Interviewer: The target is a DUF433 domain-containing protein from Planctomycetota: MTERITSDPQVCGGEPCIKGTRIPIRIILSHIAAGKDCATIVKQLPRIQKKDIIACLEYAAYLATEKSVL

The starting design is a 93-residue minibinder: MSKKEKKEKRLEELEKALAVAEEARKNYPSDKEFLENLDDNSPAWKALAIYIRAAEEMAEEGFISEAEKRALIRAVIKGDGEEVLEKLRKKLA

Predicted complex (target, then binder):
């Protein structure tokens, strides 16, 4: 659900971020890429919840296609 | 290793990771069901994580943009990963 993700030019330069934080979805994806499970990610980023991690993946699936996309 | 060789190595790694992620994805009839059943202890989560790492490494090396990285991730979730990866390979060739 994208309600947990925001894209405000005044926050993270318009990069999609977890709402109520300054943490871009890019950072969450980096932690997933490092092999971390949700519990580990939440420990290292205590301002977020598991729901926010799943929302990052849902954001990619449900939002309109970006202009310079493949 | 040359820049050209590094790009090809990263692309090969991405292609191998895609094959695993697509295998996990096709066990579900839709992106909605795939995401609803995505559990961080599951083979599907692990396959997706490896694929995201491969895409991230390409972005870190400057071979793709962040928007292209997100498009690759979206494609796997949507079940279109092979088509989108083919487009990327042509672009980088």
């Amino acid at each position: 659900m994208t309600e947990r993700i925001t894209s405000d030019p005044q926050v993270c330069g318009g990069e999609p971020c977890i709402k109520g934080t300054r943490i871009p979805i890019r950072i969450i994806l980096s932690h997933i890429a490092a092999g971390k499970d949700c519990a580990t990610i939440v420990k290292q980023l205590p301002r977020i919840q598991k729901k926010d991690i799943i929302a990052c993946l849902e954001y990619a699936a449900y939002l309109a296609t970006e202009k310079s996309v493949l | 290793m040359s820049k050209k060789e590094k790009k090809e190595k990263r692309l090969e790694e991405l292609e191998k990771a895609l094959a695993v992620a697509e295998e996990a994805r096709k066990n579900y009839p839709s992106d909605k069901e795939f995401l609803e059943n995505l559990d961080d202890n599951s083979p599907a989560w692990k396959a997706l994580a490896i694929y995201i790492r491969a895409a991230e490494e390409m972005a870190e090396e400057g071979f793709i943009s962040e928007a292209e990285k997100r498009a690759l991730i979206r494609a796997v979730i949507k079940g279109d990963g092979e088509e989108v990866l083919e487009k990327l390979r042509k672009k980088l060739a």

How does it sit?

Designer: Every structure here is computed, and every binding outcome is a prediction from the modeled interface, not a measurement. The binder's third helix lays Trp45, Ala49 and Ile52 against target Leu29, Ile32, Ala33 and Cys38, with loop residue Asp40 nearby. Binder Leu35 and Ile77 meet the target helix carrying Leu57, while the fourth and fifth helices reach the target's last residue, Leu70. This is our first baseline.

Interviewer: Binder Glu56, in the third helix, hydrogen-bonds to target Ser30. What does Glu56Tyr do?

Designer: Predicted binding is about the same, so the baseline stays. The ring loses the hydrogen bond but lies against target Leu29, Ser30 and Ala33, perhaps an even trade.

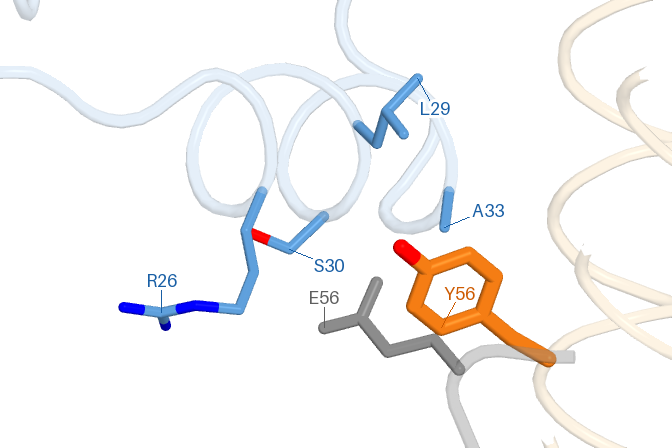
Glu56Tyr beside target Leu29, Ser30 and Ala33, with the old side chain gray, the new one orange and target residues blue. Throughout, dashed lines are the polar contacts of just the one model drawn; the discussion ignores those that don't recur across predictions.

Interviewer: Next come Leu35Trp and Ala49Ile. Second-helix Leu35 touches target Leu57, Glu58 and Tyr62, and Ala49 touches target Ile32.

Designer: The design scores far below the baseline, with no reliable placement on the target. Both edits add bulk, so crowding is plausible, but either could be responsible.

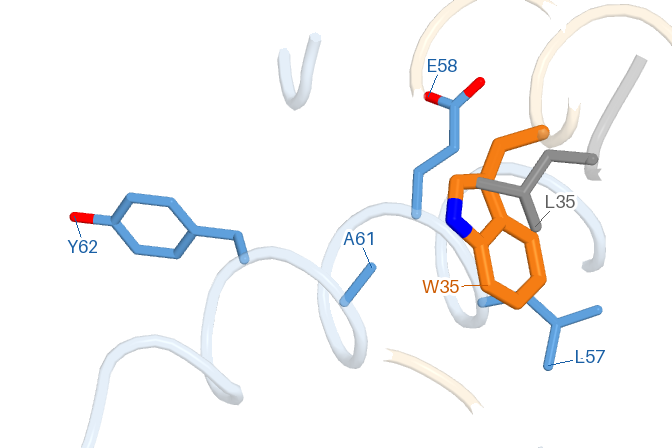
Leu35Trp with target Leu57, Glu58 and Tyr62.

Interviewer: What about Glu68Asp, Ala71Val and Lys87Gln? Binder Glu68 rests against target Leu70, which the other two only graze.

Designer: Predicted affinity hardly moves, and none is kept. Asp68 still meets Leu70 and adds a hydrogen bond to target Ser68, Val71 makes fuller contact with Leu70, and Gln87 stays peripheral. Extra contacts need not bring a gain.

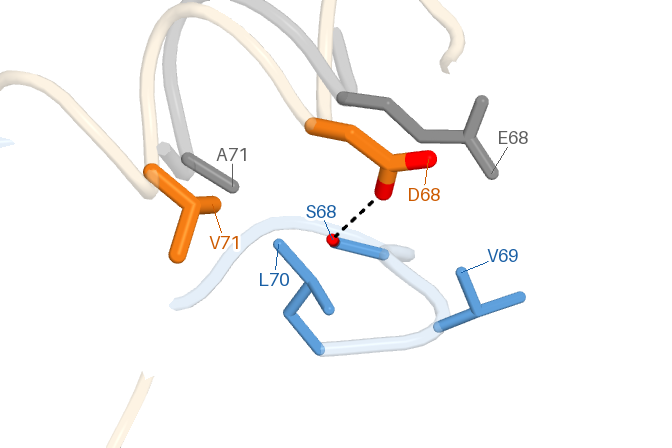
Glu68Asp and Ala71Val near target Ser68, Val69 and Leu70.

Interviewer: Now Asp40Asn with Glu66Pro. Binder Asp40 hydrogen-bonds to the backbone of target Cys38 and forms a salt bridge with Lys50, though it sits near the like-charged Asp37. Binder Glu66 touches target Arg26.

Designer: The pair is predicted to impair binding, and the pose becomes uncertain. Asparagine removes the charge, while proline may disturb the fourth helix. This design cannot separate the two.

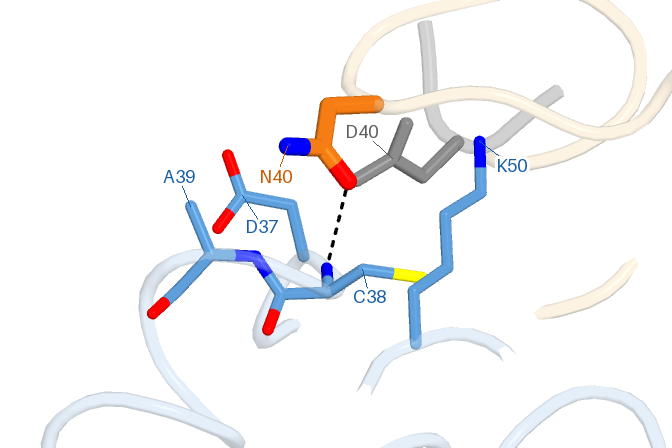
Asp40Asn with target Asp37, Cys38 and Lys50.

Interviewer: And Glu56Asp with Ala71Gly, changing the binder's partner for target Ser30 and its light contact with Leu70?

Designer: They score level with the baseline and are left behind. Asp56 touches target Ala33 instead, and Gly71 still grazes Leu70. With two replacements at position 56 losing the Ser30 bond at no evident cost, that bond looks dispensable.

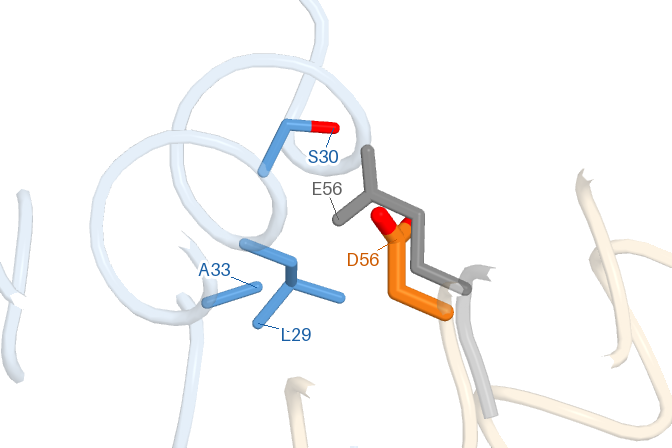
Glu56Asp near target Leu29, Ser30 and Ala33.

Interviewer: Then Ala49Ser, Ile52Thr and Glu68Tyr. The old residues touch target Ile32, the Leu29 and Ala33 pair, and Leu70, respectively.

Designer: Predicted binding is weaker, with no dependable pose. Two hydroxyl groups facing a nonpolar patch may be costly, but the tyrosine could also contribute.

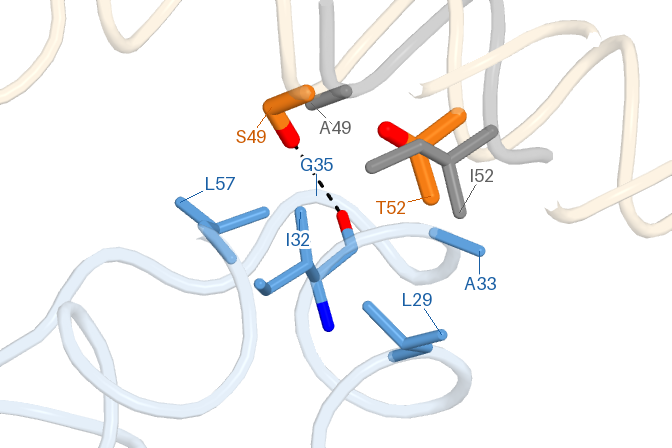
Ile52Thr and Ala49Ser facing target Leu29, Ile32 and Ala33.

Interviewer: What does Asp40Val do alone, replacing the binder's link to target Cys38 and Lys50?

Designer: Predicted affinity falls sharply, and the binder finds no convincing position. Valine offers neither a side-chain hydrogen bond nor a salt bridge. Those interactions probably outweigh any repulsion from target Asp37, and a branched side chain may also suit the loop poorly.

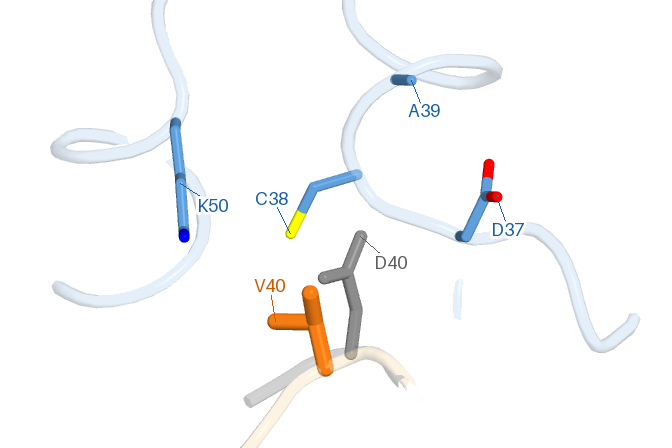
Asp40Val with target Asp37, Cys38 and Lys50.

Interviewer: Glu68Lys reverses a binder charge next to target Leu70. How does it fare?

Designer: The calculation disfavors it and leaves the placement unresolved. Since aspartate is tolerated in an earlier combination, negative charge may matter here. The original contact with a leucine does not explain why.

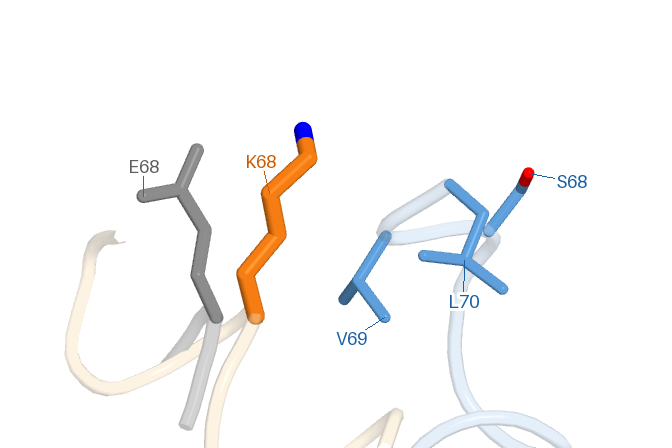
Glu68Lys near target Ser68, Val69 and Leu70.

Interviewer: Next is Lys78Gln, in the fourth helix. The lysine touches target Ala61 and hydrogen-bonds to its backbone.

Designer: It scores above the baseline and takes its place. Gln78 keeps both interactions, so a charge seems unnecessary there. Elsewhere, binder Trp45 gains a hydrogen bond to the backbone of target Lys36, while binder Leu48 loses contact with Leu57. A small reseating may help, but the local contacts do not explain the gain.

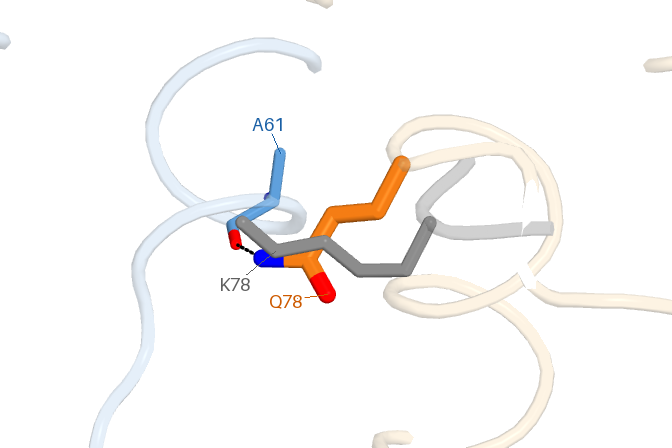
Lys78Gln beside target Ala61.

Interviewer: On that baseline, what about Val84Ala? The valine, in the fifth helix, lies against target Leu70.

Designer: Predicted binding is much weaker. Alanine scarcely reaches Leu70, and distant contacts go too, including binder Leu35 with target Leu57 and the new Trp45 hydrogen bond. Valine's bulk probably steadies the wider arrangement as well as holding the target's tail.

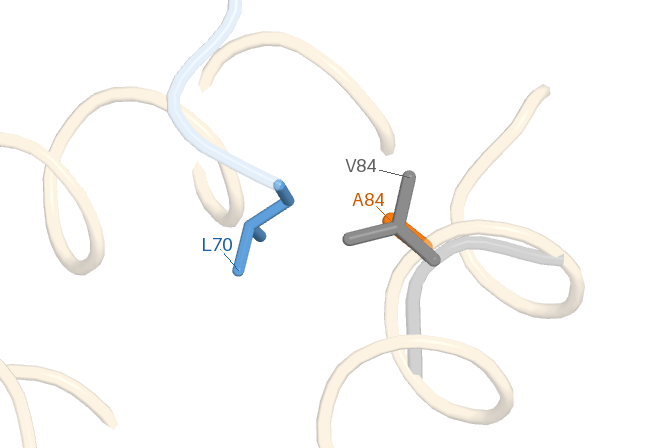
Val84Ala beside target Leu70.

Interviewer: Now Asn41Lys, Ala49Gly and Arg74Lys. Loop residue Asn41 has no lasting target contact, Ala49 touches target Ile32, and Arg74 lies along target Ala60, Ala61 and Lys67.

Designer: Predicted affinity rises, and all three enter the baseline. Lys41 forms a salt bridge with target Asp37, Gly49 only brushes Ile32 and Ala33, and Lys74 hydrogen-bonds to the backbone of target Glu66. Binder Trp45 also reaches Leu57. Pairing the acidic Asp37 with a positive charge is an attractive explanation, but no edit is isolated.

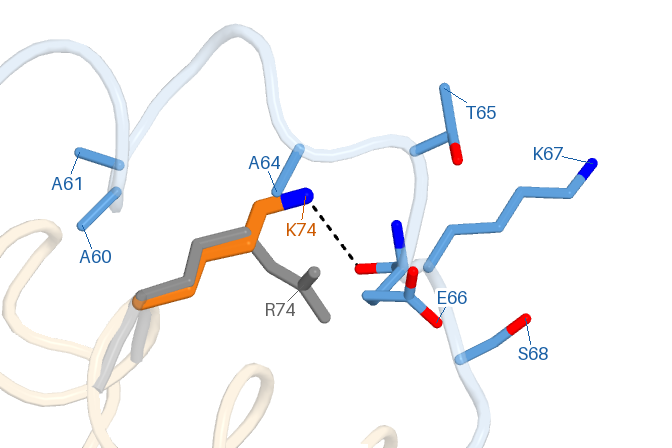
Arg74Lys among target Ala60, Ala61, Glu66 and Lys67.

Interviewer: What of Asp31Phe, Leu35Ile and Asp40Ala? Second-helix Asp31 touches target Tyr62, Leu35 meets Leu57 and Glu58, and Asp40 still engages Cys38 and Lys50.

Designer: The calculation strongly disfavors them and yields no trustworthy pose. Losing Asp40 is a likely cause, given the valine result, though the new ring or the altered branching at position 35 could add to it.

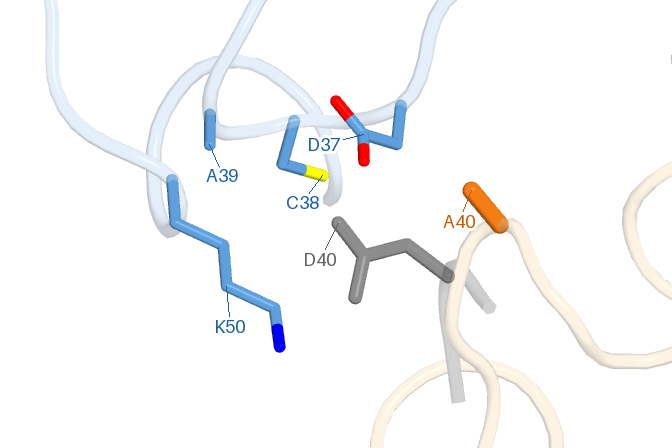
Asp40Ala, laid onto the earlier design's pose, with target Asp37, Cys38 and Lys50.

Interviewer: Binder Trp45 now touches target Ile32, Cys38 and Leu57 and bonds to the Lys36 backbone. What happens with Trp45Met?

Designer: It scores far below the baseline. Of those partners, methionine keeps only Ile32, and binder Asp40 loses its hydrogen bond to Cys38. The broad indole ring, with its hydrogen-bond donor, appears to span this site and support the neighboring loop in a way that a slim, flexible chain cannot.

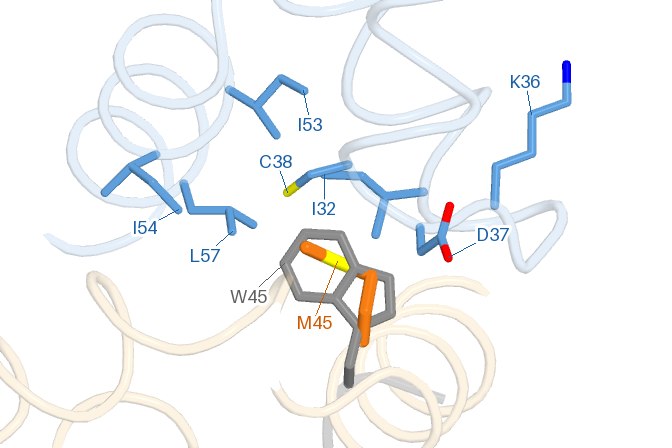
Trp45Met among target Ile32, Lys36, Cys38 and Leu57.

Interviewer: Next are Ala67Leu and Arg70Glu, both in the fourth helix. Ala67 touches target Val69, and Arg70 forms a salt bridge with target Glu66.

Designer: Predicted binding is essentially unchanged, so the baseline holds. Leu67 keeps the Val69 contact, Glu70 loses the bridge and just grazes target Thr65, and binder Ile52 regains contact with Leu29. The bridge seems expendable, unless other changes offset its loss.

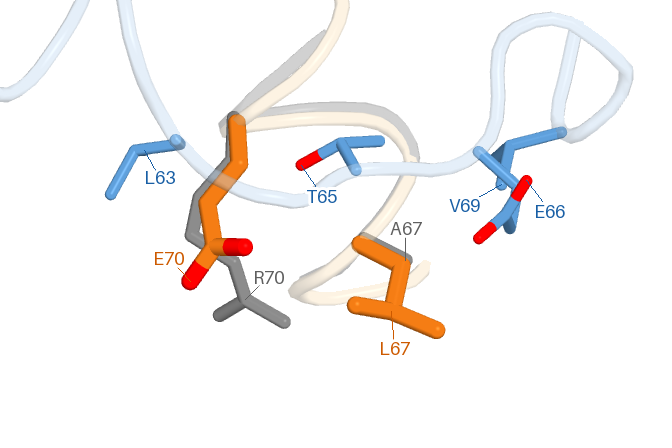
Arg70Glu and Ala67Leu near target Thr65, Glu66 and Val69.

Interviewer: And Ile52Lys with Ala71Glu? Binder Ile52 rests on target Ala33, while Ala71 brushes Val69 and Leu70.

Designer: Predicted affinity drops steeply, and no clear pose emerges. Both edits put a charge against nonpolar target residues, where shedding water is probably costly. Their shares of the loss are unknown.

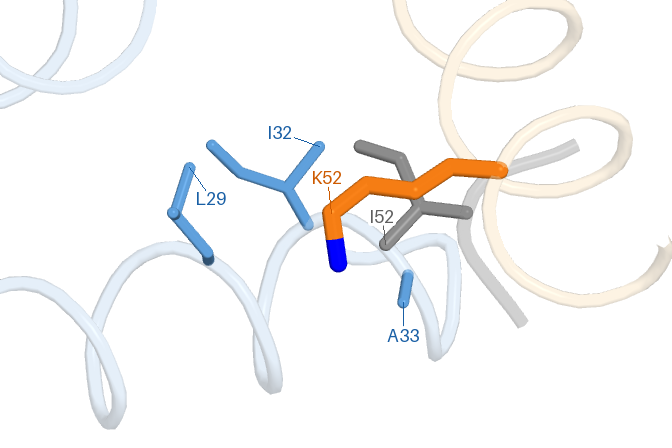
Ile52Lys facing target Leu29, Ile32 and Ala33.

Interviewer: What about Ala67Phe, Leu72Phe and Ile77Tyr? These fourth-helix residues touch target Val69, Leu70, and the Leu57 and Ala61 pair, respectively.

Designer: They are predicted to impair binding severely. The pose shifts, neither phenylalanine keeps a steady target contact, and Tyr77 retains only Ala61. Binder Asp40 loses its bridge to Lys50, and binder Glu36 approaches the like-charged target Glu58. Together, the rings may be too bulky for the original fit.

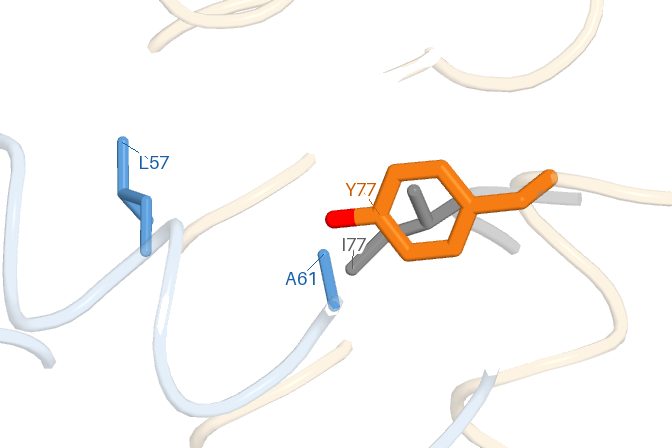
Ile77Tyr with target Leu57 and Ala61, the old binder laid onto the new pose.

Interviewer: Now Asp31Ala with Arg70Glu. Binder Asp31 touches target Tyr62, and Arg70 pairs with target Glu66.

Designer: Predicted binding is stronger, and both edits are carried forward. Ala31 keeps the Tyr62 contact. As before, Glu70 grazes Thr65 and binder Ile52 reaches Leu29. Since Arg70Glu brings no gain alongside Ala67Leu, removing a charge beside the tyrosine ring may be what helps, but Asp31Ala is never tested alone.

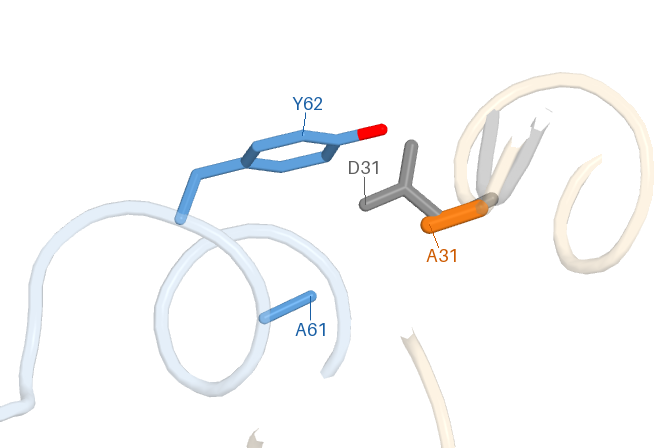
Asp31Ala beside target Ala61 and Tyr62.

Interviewer: Which design is best overall?

Designer: That last one, carrying Asp31Ala, Asn41Lys, Ala49Gly, Arg70Glu, Arg74Lys and Lys78Gln. It scores far above the start, with a confidently predicted interface.

Its sequence is: MSKKEKKEKRLEELEKALAVAEEARKNYPSAKEFLENLDDKSPAWKALGIYIRAAEEMAEEGFISEAEKEALIKAVIQGDGEEVLEKLRKKLA

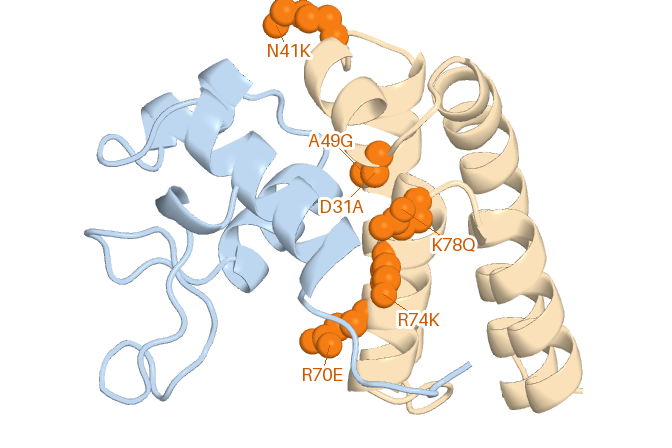
The final complex, with the target pale blue, the binder pale orange and side chains that differ from the start as orange spheres.

Interviewer: So what does this target want from a binder?

Designer: The predictions most clearly favor three binder residues: tryptophan at 45, spanning target Ile32, Cys38 and Leu57; aspartate at 40, bonding to the Cys38 backbone; and valine at 84, against Leu70. Single edits also favor neutral glutamine over lysine at 78, by target Ala61, and glutamate over lysine at 68.

Combined edits give softer evidence for medium-sized aliphatic residues at binder positions 35, 52 and 77, covering target Leu57, Leu29, Ala33 and Ala61. They also point to small residues at 31 and 49, and lysine at 41 opposite target Asp37. Position 56 is forgiving, and 70 need not form a salt bridge.

The predictions argue against shrinking Trp45 or Val84, replacing Asp40, putting charges against the nonpolar patches, or crowding the interface with several new aromatic rings.